Q: The target is a DUF669 domain-containing protein from Faecalibacterium, and the binder is a nanobody.

Target sequence: MSELNYASALAALDGEFESASAQTGGSGVPAGRYNAILKEAKIVARTGGGIALSVSFIVTEGPYKGRYAFTSYGLSKNGLPFFKGFLQMIQLPLTKLSELEKALPLFPGHMCVIDVRPDRKNPQYTMTYVDRYLGMGNVADYLKPPAQPAAQDDLIPVDEPDDFPFN

Starting design: EVQLVESGGGLVQPGGSLRLSCAASGFTFSDYIMSWVRQAPGKGLEWIGRILTESLYNYNPSLKSLVTISRDNSKNTLYLQMNSLRAEDTATYYCATTDIATASEGGYDYWGQGTTVTVSS

In silico complex, binder last:
Amino acid sequence: MSELNYASALAALDGEFESASAQTGGSGVPAGRYNAILKEAKIVARTGGGIALSVSFIVTEGPYKGRYAFTSYGLSKNGLPFFKGFLQMIQLPLTKLSELEKALPLFPGHMCVIDVRPDRKNPQYTMTYVDRYLGMGNVADYLKPPAQPAAQDDLIPVDEPDDFPFN
Amino acid sequence: EVQLVESGGGLVQPGGSLRLSCAASGFTFSDYIMSWVRQAPGKGLEWIGRILTESLYNYNPSLKSLVTISRDNSKNTLYLQMNSLRAEDTATYYCATTDIATASEGGYDYWGQGTTVTVSS
């Protein structure tokens, strides 16, 4: 993806804005380890024209269930080994980086253990790391409050949107 | 009117192989992630894997060595190849769809009726 005429210029002016948005995901969670589900991955522009993959997670259990946490992977020479490690952990076999945008729909649903830690240099901000893969879940289970538990052990989830085909 | 029809199930001996098909109609096949899910008797649903393109797919790690998912967009057909089958692979096998445009919302838009595989000597 390259919206080079305006995206790079806006990224250069909005670098602090973009960083603040990721940090001020104020619905975030205190430092700790959480089971979480990958909600969405987006390619984002960085200040200075670089790009990254921004990854959002929803905490799946405990007192912070439903809260978001964010991490990112620089799509640069220095960041690509970490991104490749993440892809291998969630077992998503992307062989060409140029196909990443097409692959974005395969990112939601991966369940992971995430580790949210204070940044050593700026402790008012957090850094989120993905520690362990737990398998696939269904994002719909974590997006809306259960009006009724329709997800107990139905053999075939037919036309019940957001009910739980992976459980 | 969307239809997903699985076929190829049946009785197979342990160690055998089986190829399931899912014929799709009523939607633009290439706009959907296609998935296989199974349900053993008395158990919940178990996700097997899914495929967007021949190079973009993922599998349940516990089944990865036993299965291969493929799709042929020219025939609107999804396939599941299973090898070295065991008694615990006895299940009803379903195909299901997820619209690429709403993948971040989770869930499945359509399901097939299933095809039954029995692994028994």
């Amino acid at each position: 993806m390259s919206e080079l005429n305006y995206a790079s210029a806006l990224a250069a002016l909005d670098g602090e804005f973009e960083s603040a948005s990721a940090q001020t995901g104020g619905s975030g969670v205190p430092a700790g380890r959480y089971n979480a589900i990958l909600k969405e991955a987006k390619i984002v522009a960085r200040t200075g024209g670089g790009i990254a993959l921004s990854v959002s997670f929803i905490v799946t259990e405990g007192p912070y269930k439903g809260r978001y946490a964010f991490t990112s992977y620089g799509l640069s020479k220095n960041g690509l080994p970490f991104f490749k490690g993440f892809l291998q952990m969630i077992q998503l076999p992307l062989t060409k980086l140029s196909e990443l945008e097409k692959a974005l729909p395969l990112f939601p649903g991966h369940m992971c253990v995430i580790d949210v830690r204070p940044d050593r240099k700026n402790p008012q901000y957090t850094m989120t790391y993905v520690d362990r893969y737990l398998g696939m879940g269904n994002v719909a289970d974590y997006l809306k409050p259960p009006a009724q538990p329709a997800a107990q052990d139905d053999l075939i989830p037919v036309d019940e949107p957001d009910d739980f085909p992976f459980n | 009117e969307v239809q997903l029809v699985e076929s190829g199930g049946g009785l197979v001996q342990p160690g055998g192989s089986l190829r399931l098909s899912c014929a799709a109609s009523g939607f633009t096949f290439s706009d959907y992630i296609m998935s296989w899910v199974r349900q053993a008797p008395g158990k919940g649903l178990e996700w097997i894997g899914r495929i967007l393109t021949e190079s973009l797919y993922n599998y349940n790690p516990s089944l990865k060595s036993l299965v291969t998912i493929s799709r042929d967009n020219s025939k609107n057909t999804l396939y599941l190849q299973m090898n070295s089958l065991r008694a615990e692979d006895t299940a009803t096998y379903y195909c299901a769809t997820t619209d690429i445009a709403t993948a971040s919302e989770g869930g499945y838009d359509y399901w097939g009726q299933g095809t039954t595989v029995t692994v028994s000597s």

How does this design sit on the target?

A: The structures and outcomes here all come from computation, with no affinity measured. Numbering runs sequentially along each chain, not by an antibody scheme.

Binder I33, R50, L52, I100 and A103 gather around target P105 and L106, a hydrophobic helical patch. CDR3 also hydrogen-bonds to target K39, N138 and A140, while framework W47 rests against target M136 and F166. Each step is compared with the parent, meaning the best design so far.

Q: Binder N58, in CDR2, only grazes target Q91, H110 and M136. Is N58F an upgrade?

A: No, a predicted downgrade, so the parent stays. The ring lies against those residues and target Y133. More contact is not enough, perhaps because this partly polar site prefers a hydrogen-bonding side chain.

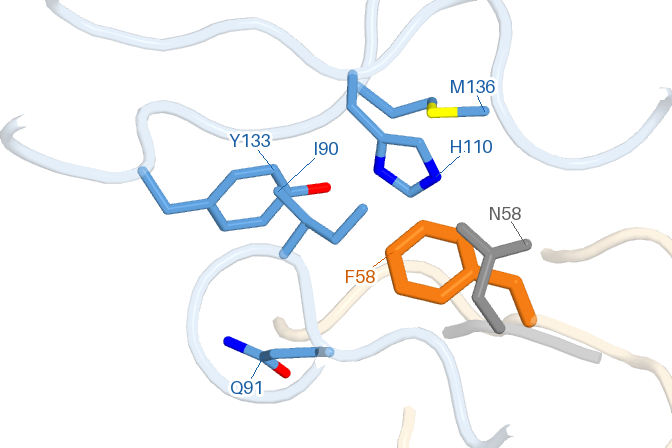
N58F near target Q91, H110, Y133 and M136, with the old side chain gray, the new one orange and target residues blue. Only one of the repeated predictions is pictured each time, with dashes for its possible hydrogen bonds; the text goes by what most predictions agree on, which may be fewer bonds.

Q: Binder A103, in CDR3, sits against target P105. What's the verdict on A103N?

A: Unfavourable, with much weaker predicted binding, so alanine stays. The variant cannot be placed reliably. Asparagine may be too large and polar for a spot that suits a methyl group.

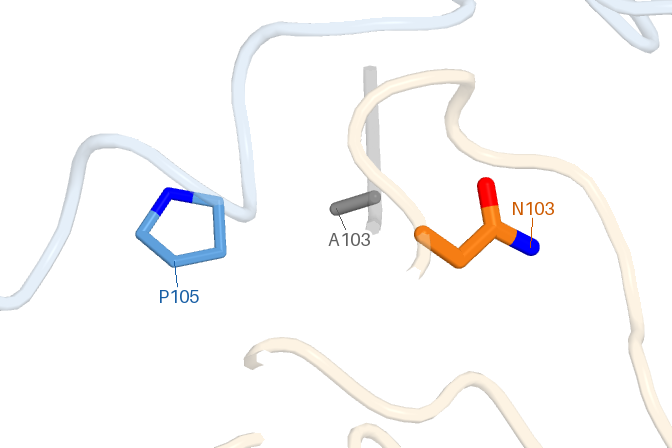
A103N beside target P105.

Q: In CDR2, Y57 leans on target P93. In CDR3, S104 hydrogen-bonds to target K39 through both backbone and side chain, and touches E40. Can you tell me whether Y57L+S104N improves or worsens binding to the target?

A: Worsens it, in the prediction, and neither is kept. L57 only skims target P93 and its surroundings. N104 keeps the backbone bond but switches its side-chain bond to target E40. Binder R50 gains contact with target M136, and binder N58 a bond to target H110, apparently without compensating. Either substitution could be responsible.

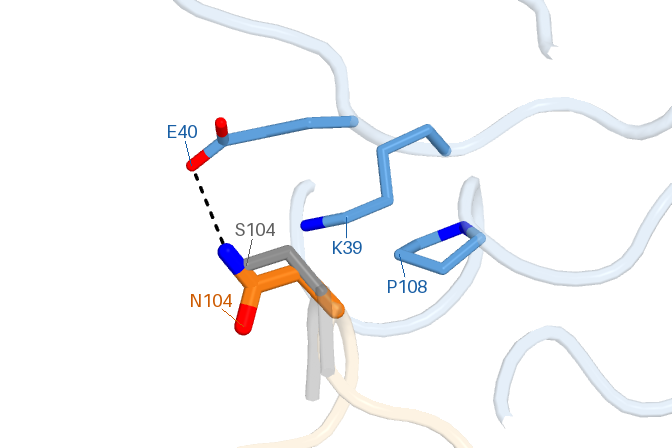
S104N with target K39, E40 and P108.

Q: CDR2's L56 rests against target K102 and A103, while binder N58 makes only its glancing contacts. How is the thermodynamic favourability of binding affected by L56D+N58D?

A: It is predicted to go down sharply, and the pair is dropped. No dependable bound arrangement emerges. Losing leucine's hydrophobic contact and stripping water from the new carboxylates could both be costly.

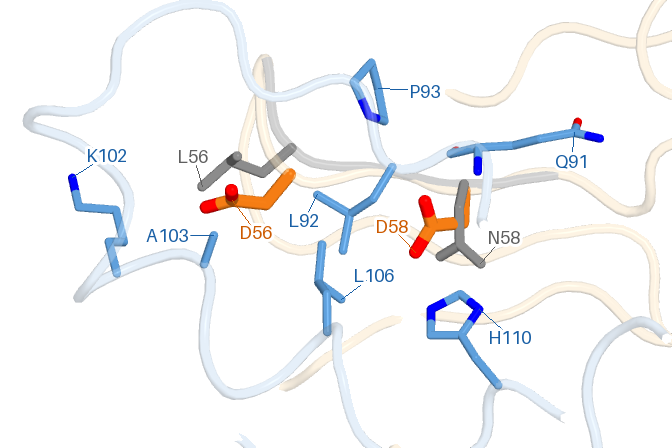
L56D+N58D laid onto the parent's pose, near target Q91, K102, A103 and H110.

Q: CDR2's R50 lies against target L106 and hydrogen-bonds to the backbone of L106 and P108. CDR3's E105 bonds backbone to backbone with target A140. For the R50I+E105V variant, indicate the direction of any change in binding.

A: Downward: predicted binding deteriorates greatly, so the parent stands. The binder's placement is uncertain. Isoleucine cannot supply arginine's side-chain hydrogen bonds, a plausible cause, though E105V may contribute.

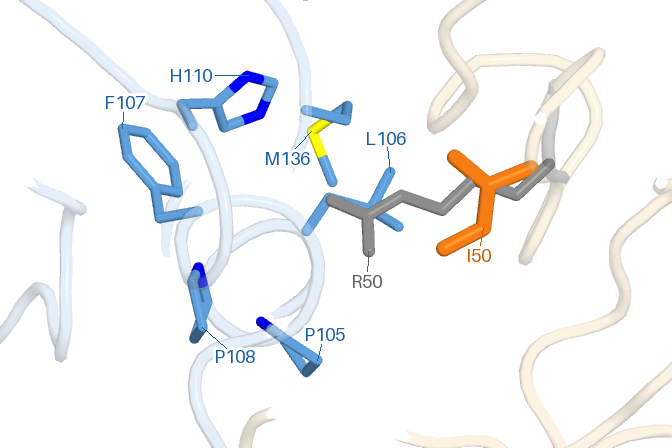
R50I laid onto the parent's pose, near target P105, L106 and P108.

Q: Binder R50 still holds that target backbone, and binder S104 holds target K39. Is R50F+S104L an upgrade?

A: No, a large predicted downgrade, and it is discarded. There is no trustworthy pose to inspect, but both substitutions replace hydrogen-bonding groups with hydrocarbon, probably leaving polar partners unsatisfied.

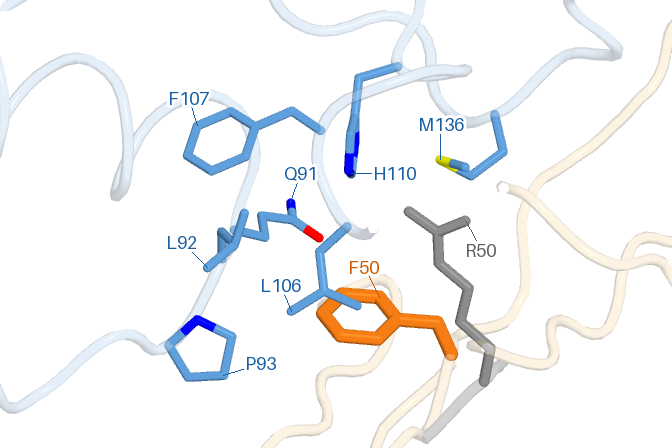
R50F with target Q91, L106, H110 and M136.

Q: In CDR2, S55 hydrogen-bonds to target E99, and Y59 brushes target Q91. What's the verdict on S55T+Y59M?

A: Favourable: predicted binding improves, and this becomes the parent. T55 loses the hydrogen bond and just brushes target P93 and E99, while M59 remains marginal. Binder R50 gains contact with target M136, so the loop may settle differently, but the local contacts don't explain the gain.

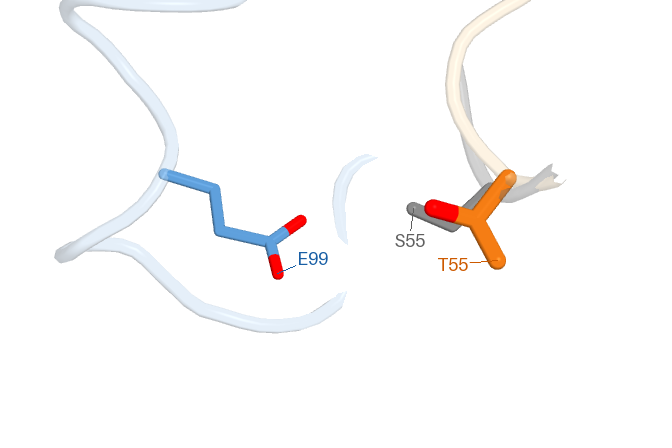
S55T beside target E99.

Q: CDR1's I33 touches target P105 and L106, and CDR2's L52 also meets L106. Can you tell me whether I33V+L52F improves or worsens binding?

A: Worsens it greatly, by prediction, so neither carries forward. V33 keeps target L106 but loses P105, and F52 reaches target K102 as well as L106. Shrinking one side chain while enlarging the other may spoil the fit, although both remain hydrophobic.

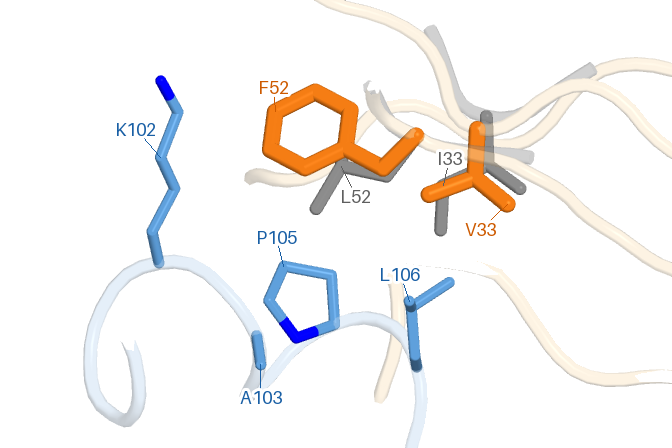
I33V+L52F around target K102, P105 and L106.

Q: Binder R50 now touches target M136 alongside its bonds to L106 and P108, and binder A103 still meets target P105. How is the thermodynamic favourability of binding affected by R50V+A103G?

A: It goes down steeply in the prediction, and the parent stays. No convincing complex emerges. Valine lacks arginine's reach and donors, while glycine removes a methyl group and adds flexibility; either could hurt.

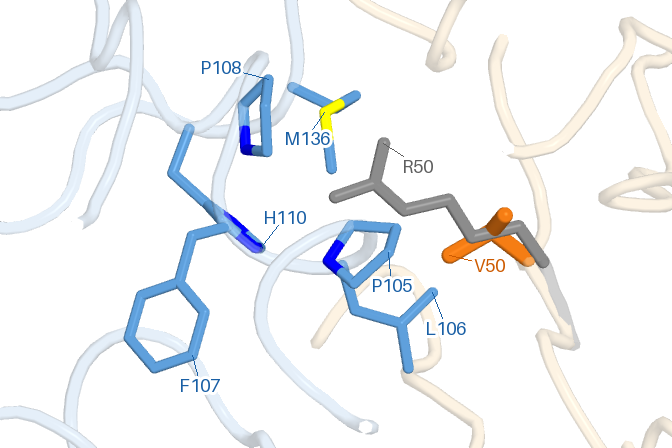
R50V laid onto the parent's pose, near target L106, P108 and M136.

Q: Binder Y57 rests on target P93, while CDR3's T102 has no consistent target contact. For Y57R+T102R, indicate the direction of any change in binding.

A: Upward: predicted binding improves, and both join the parent. R57 only skims target Q91, L92, P93 and L106, and R102 finds no regular partner. Binder N58 now sits closer against target Q91. Added positive charge or a loop adjustment might help, but neither arginine's contacts explain the result.

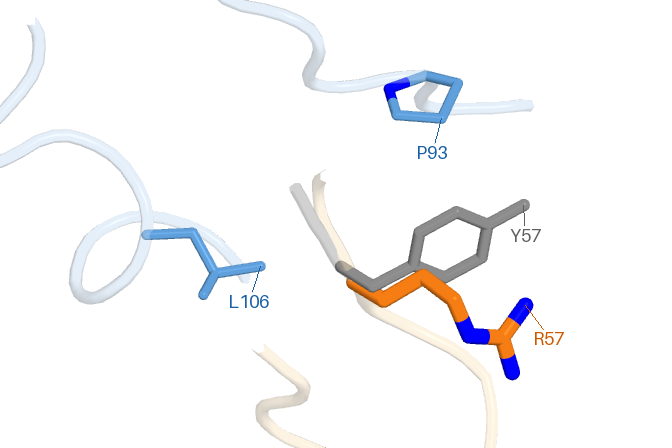
Y57R near target P93 and L106.

Q: In this parent, N58 touches target Q91 and hydrogen-bonds to target H110 and the L106 backbone. CDR3's I100 meets target P105. Is N58L+I100L an upgrade?

A: No, a large predicted downgrade, and it is set aside. L100 still meets target P105, and L58 contacts target L92, H110 and M136 without hydrogen bonds. Binder I33 also loses target L106, and binder R50 loses a bond it had to target H110. Removing the amide seems a likely cause, though it isn't isolated.

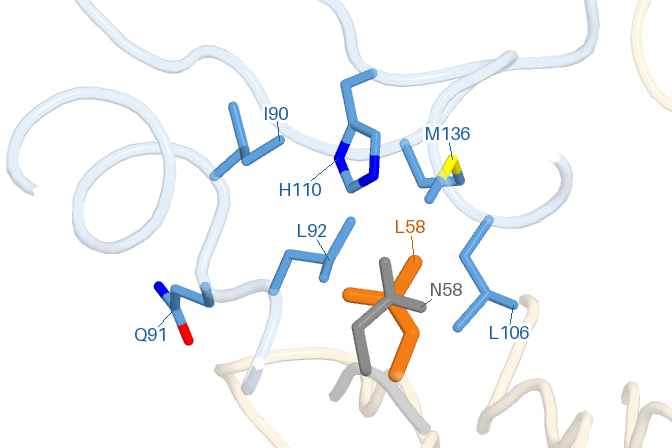
N58L among target Q91, L92, L106, H110 and M136.

Q: Binder E105 holds target A140 through a bond between backbones. What's the verdict on E105T?

A: Unfavourable, with weaker predicted binding, so glutamate stays. The backbone bond survives, but binder R50 loses its bond to target H110. The effect may be indirect, since the local contact doesn't account for it.

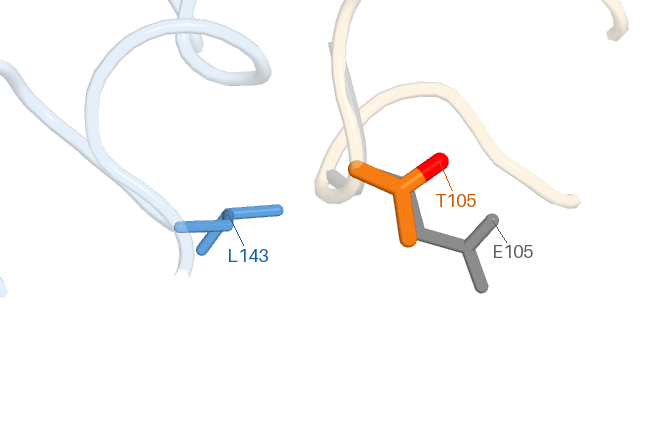
E105T near target L143.

Q: CDR3's G106 lightly touches target N138, V139 and A140. Can you tell me whether G106A improves or worsens binding?

A: Worsens it, as modelled, and glycine is retained. A106 grazes only target N138, and neighbouring binder G107 loses its backbone bond to that residue. Glycine probably allows a loop shape that alanine disfavours.

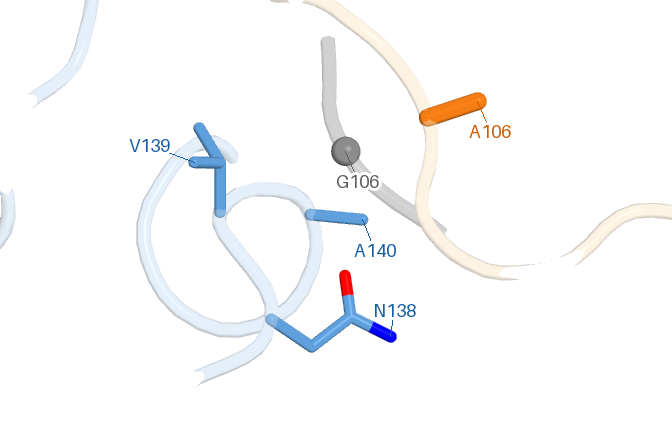
G106A beside target N138, V139 and A140.

Q: Binder L52 currently meets target P105 and L106. Binder S104 touches target E40 and bonds through its backbone to K39. How is the thermodynamic favourability of binding affected by L52F+S104T?

A: It is expected to go down a long way, so both are dropped. The pose is unresolved. Extra bulk may crowd either site. Both variants containing L52F fare badly, but neither tests it alone.

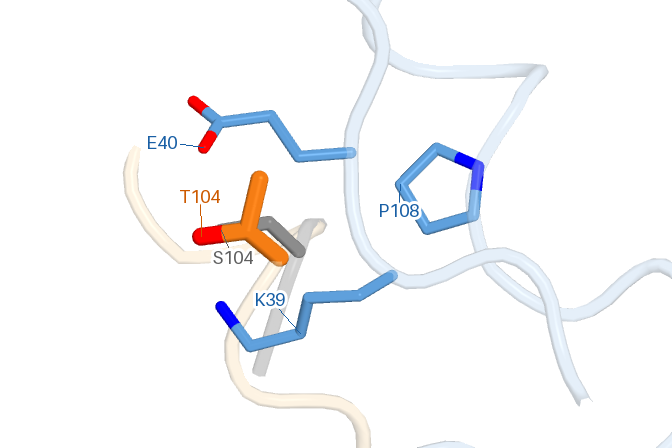
S104T with target K39, E40 and P108.

Q: Binder L52 therefore keeps those contacts with target P105 and L106. For L52T alone, indicate the direction of any change in binding.

A: Downward: predicted binding deteriorates, and leucine stays. T52 retains only target L106, which binder I33 now loses. A shorter, more polar side chain probably covers this hydrophobic patch less well.

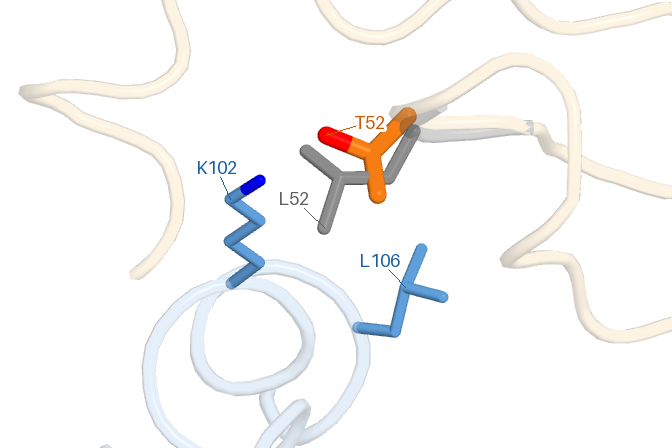
L52T near target K102 and L106, with the parent laid onto the variant's pose.

Q: Binder N58 still touches target Q91 and bonds to target H110 and the L106 backbone. Is N58Q an upgrade?

A: Yes, a predicted upgrade, and it becomes the parent. Q58 keeps those bonds, adds one to the backbone of target I90, and nestles against target Q91, L92 and L106. An extra methylene seems to extend its reach while preserving the amide that phenylalanine, aspartate and leucine lack.

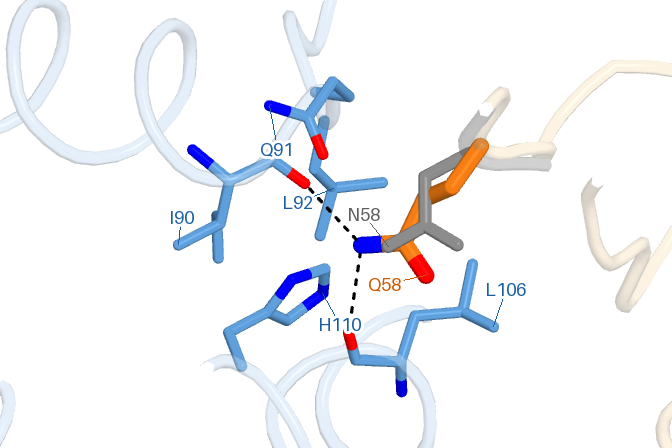
N58Q among target I90, Q91, L92, L106 and H110.

Q: Binder L56 lies against target K102 and A103. What's the verdict on L56E?

A: Unfavourable, with far weaker predicted binding, so it is not kept. The binder has no reliable placement. Despite the nearby lysine, this site probably favours hydrophobic contact with that side chain's carbon stem and the alanine. That also fits the earlier variant containing L56D.

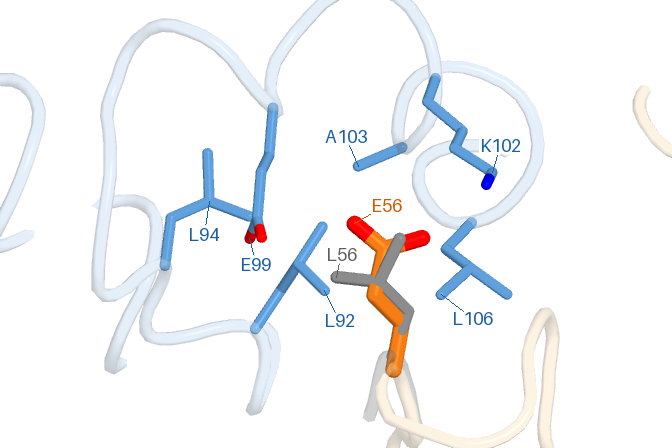
L56E laid onto the parent's pose, near target E99, K102 and A103.

Q: Binder G106 skims target N138 through A140, and binder G107 bonds through its backbone to N138. Can you tell me whether G106Y+G107D improves or worsens binding?

A: Worsens it, by prediction, leaving the parent unchanged. Y106 finds no lasting contact. D107 touches target N138 and V139 and bonds to their backbone, but binder E105 loses its bond to target A140. Replacing the glycines may distort the loop enough to outweigh the new bonds.

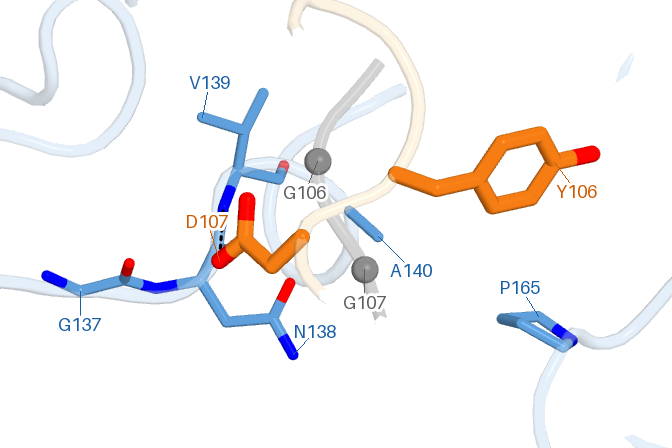
G106Y+G107D near target N138, V139 and A140.

Q: Which design comes out best overall?

A: The one carrying S55T+Y57R+N58Q+Y59M+T102R. It is predicted to bind far better than the start, with a confidently modelled interface.

Final design: EVQLVESGGGLVQPGGSLRLSCAASGFTFSDYIMSWVRQAPGKGLEWIGRILTETLRQMNPSLKSLVTISRDNSKNTLYLQMNSLRAEDTATYYCATTDIARASEGGYDYWGQGTTVTVSS

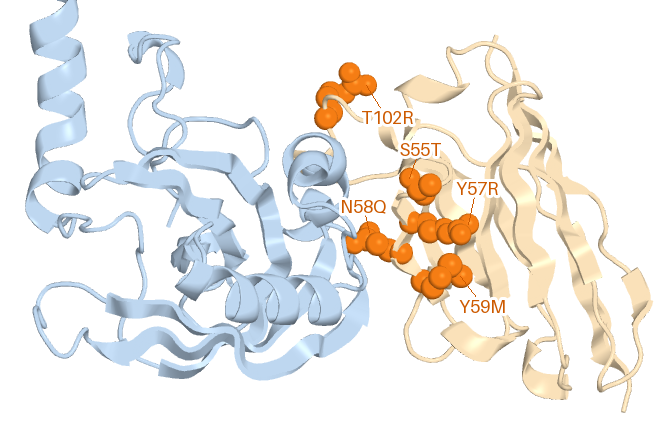
The final complex, with the target pale blue, the binder pale orange and side chains that differ from the start as orange spheres.

Q: What does this target want from a binder?

A: The predictions favour a closely fitted hydrophobic surface around target P105 and L106, supplied by binder I33, L52, I100 and the small A103. Binder L56 extends it over target K102 and A103, while framework W47 meets target M136 and framework P61 meets target Q91 and Y133.

They also favour long hydrogen-bonding side chains that reach the target's backbone: arginine at binder position 50 and glutamine at 58. Glutamine is the only gain isolated by a single substitution. The others come in pairs, as does every replacement of R50. In CDR3, they favour keeping the small S104, along with E105 and the flexible G106 and G107, a stretch whose backbone bonds to target K39, A140 and N138.

They argue against acidic residues at binder position 56, hydrophobic replacements at 50 or 58, threonine at 52, and added bulk at 103, 104 or 106. New contacts look useful mainly when they leave the existing fit and hydrogen bonds intact.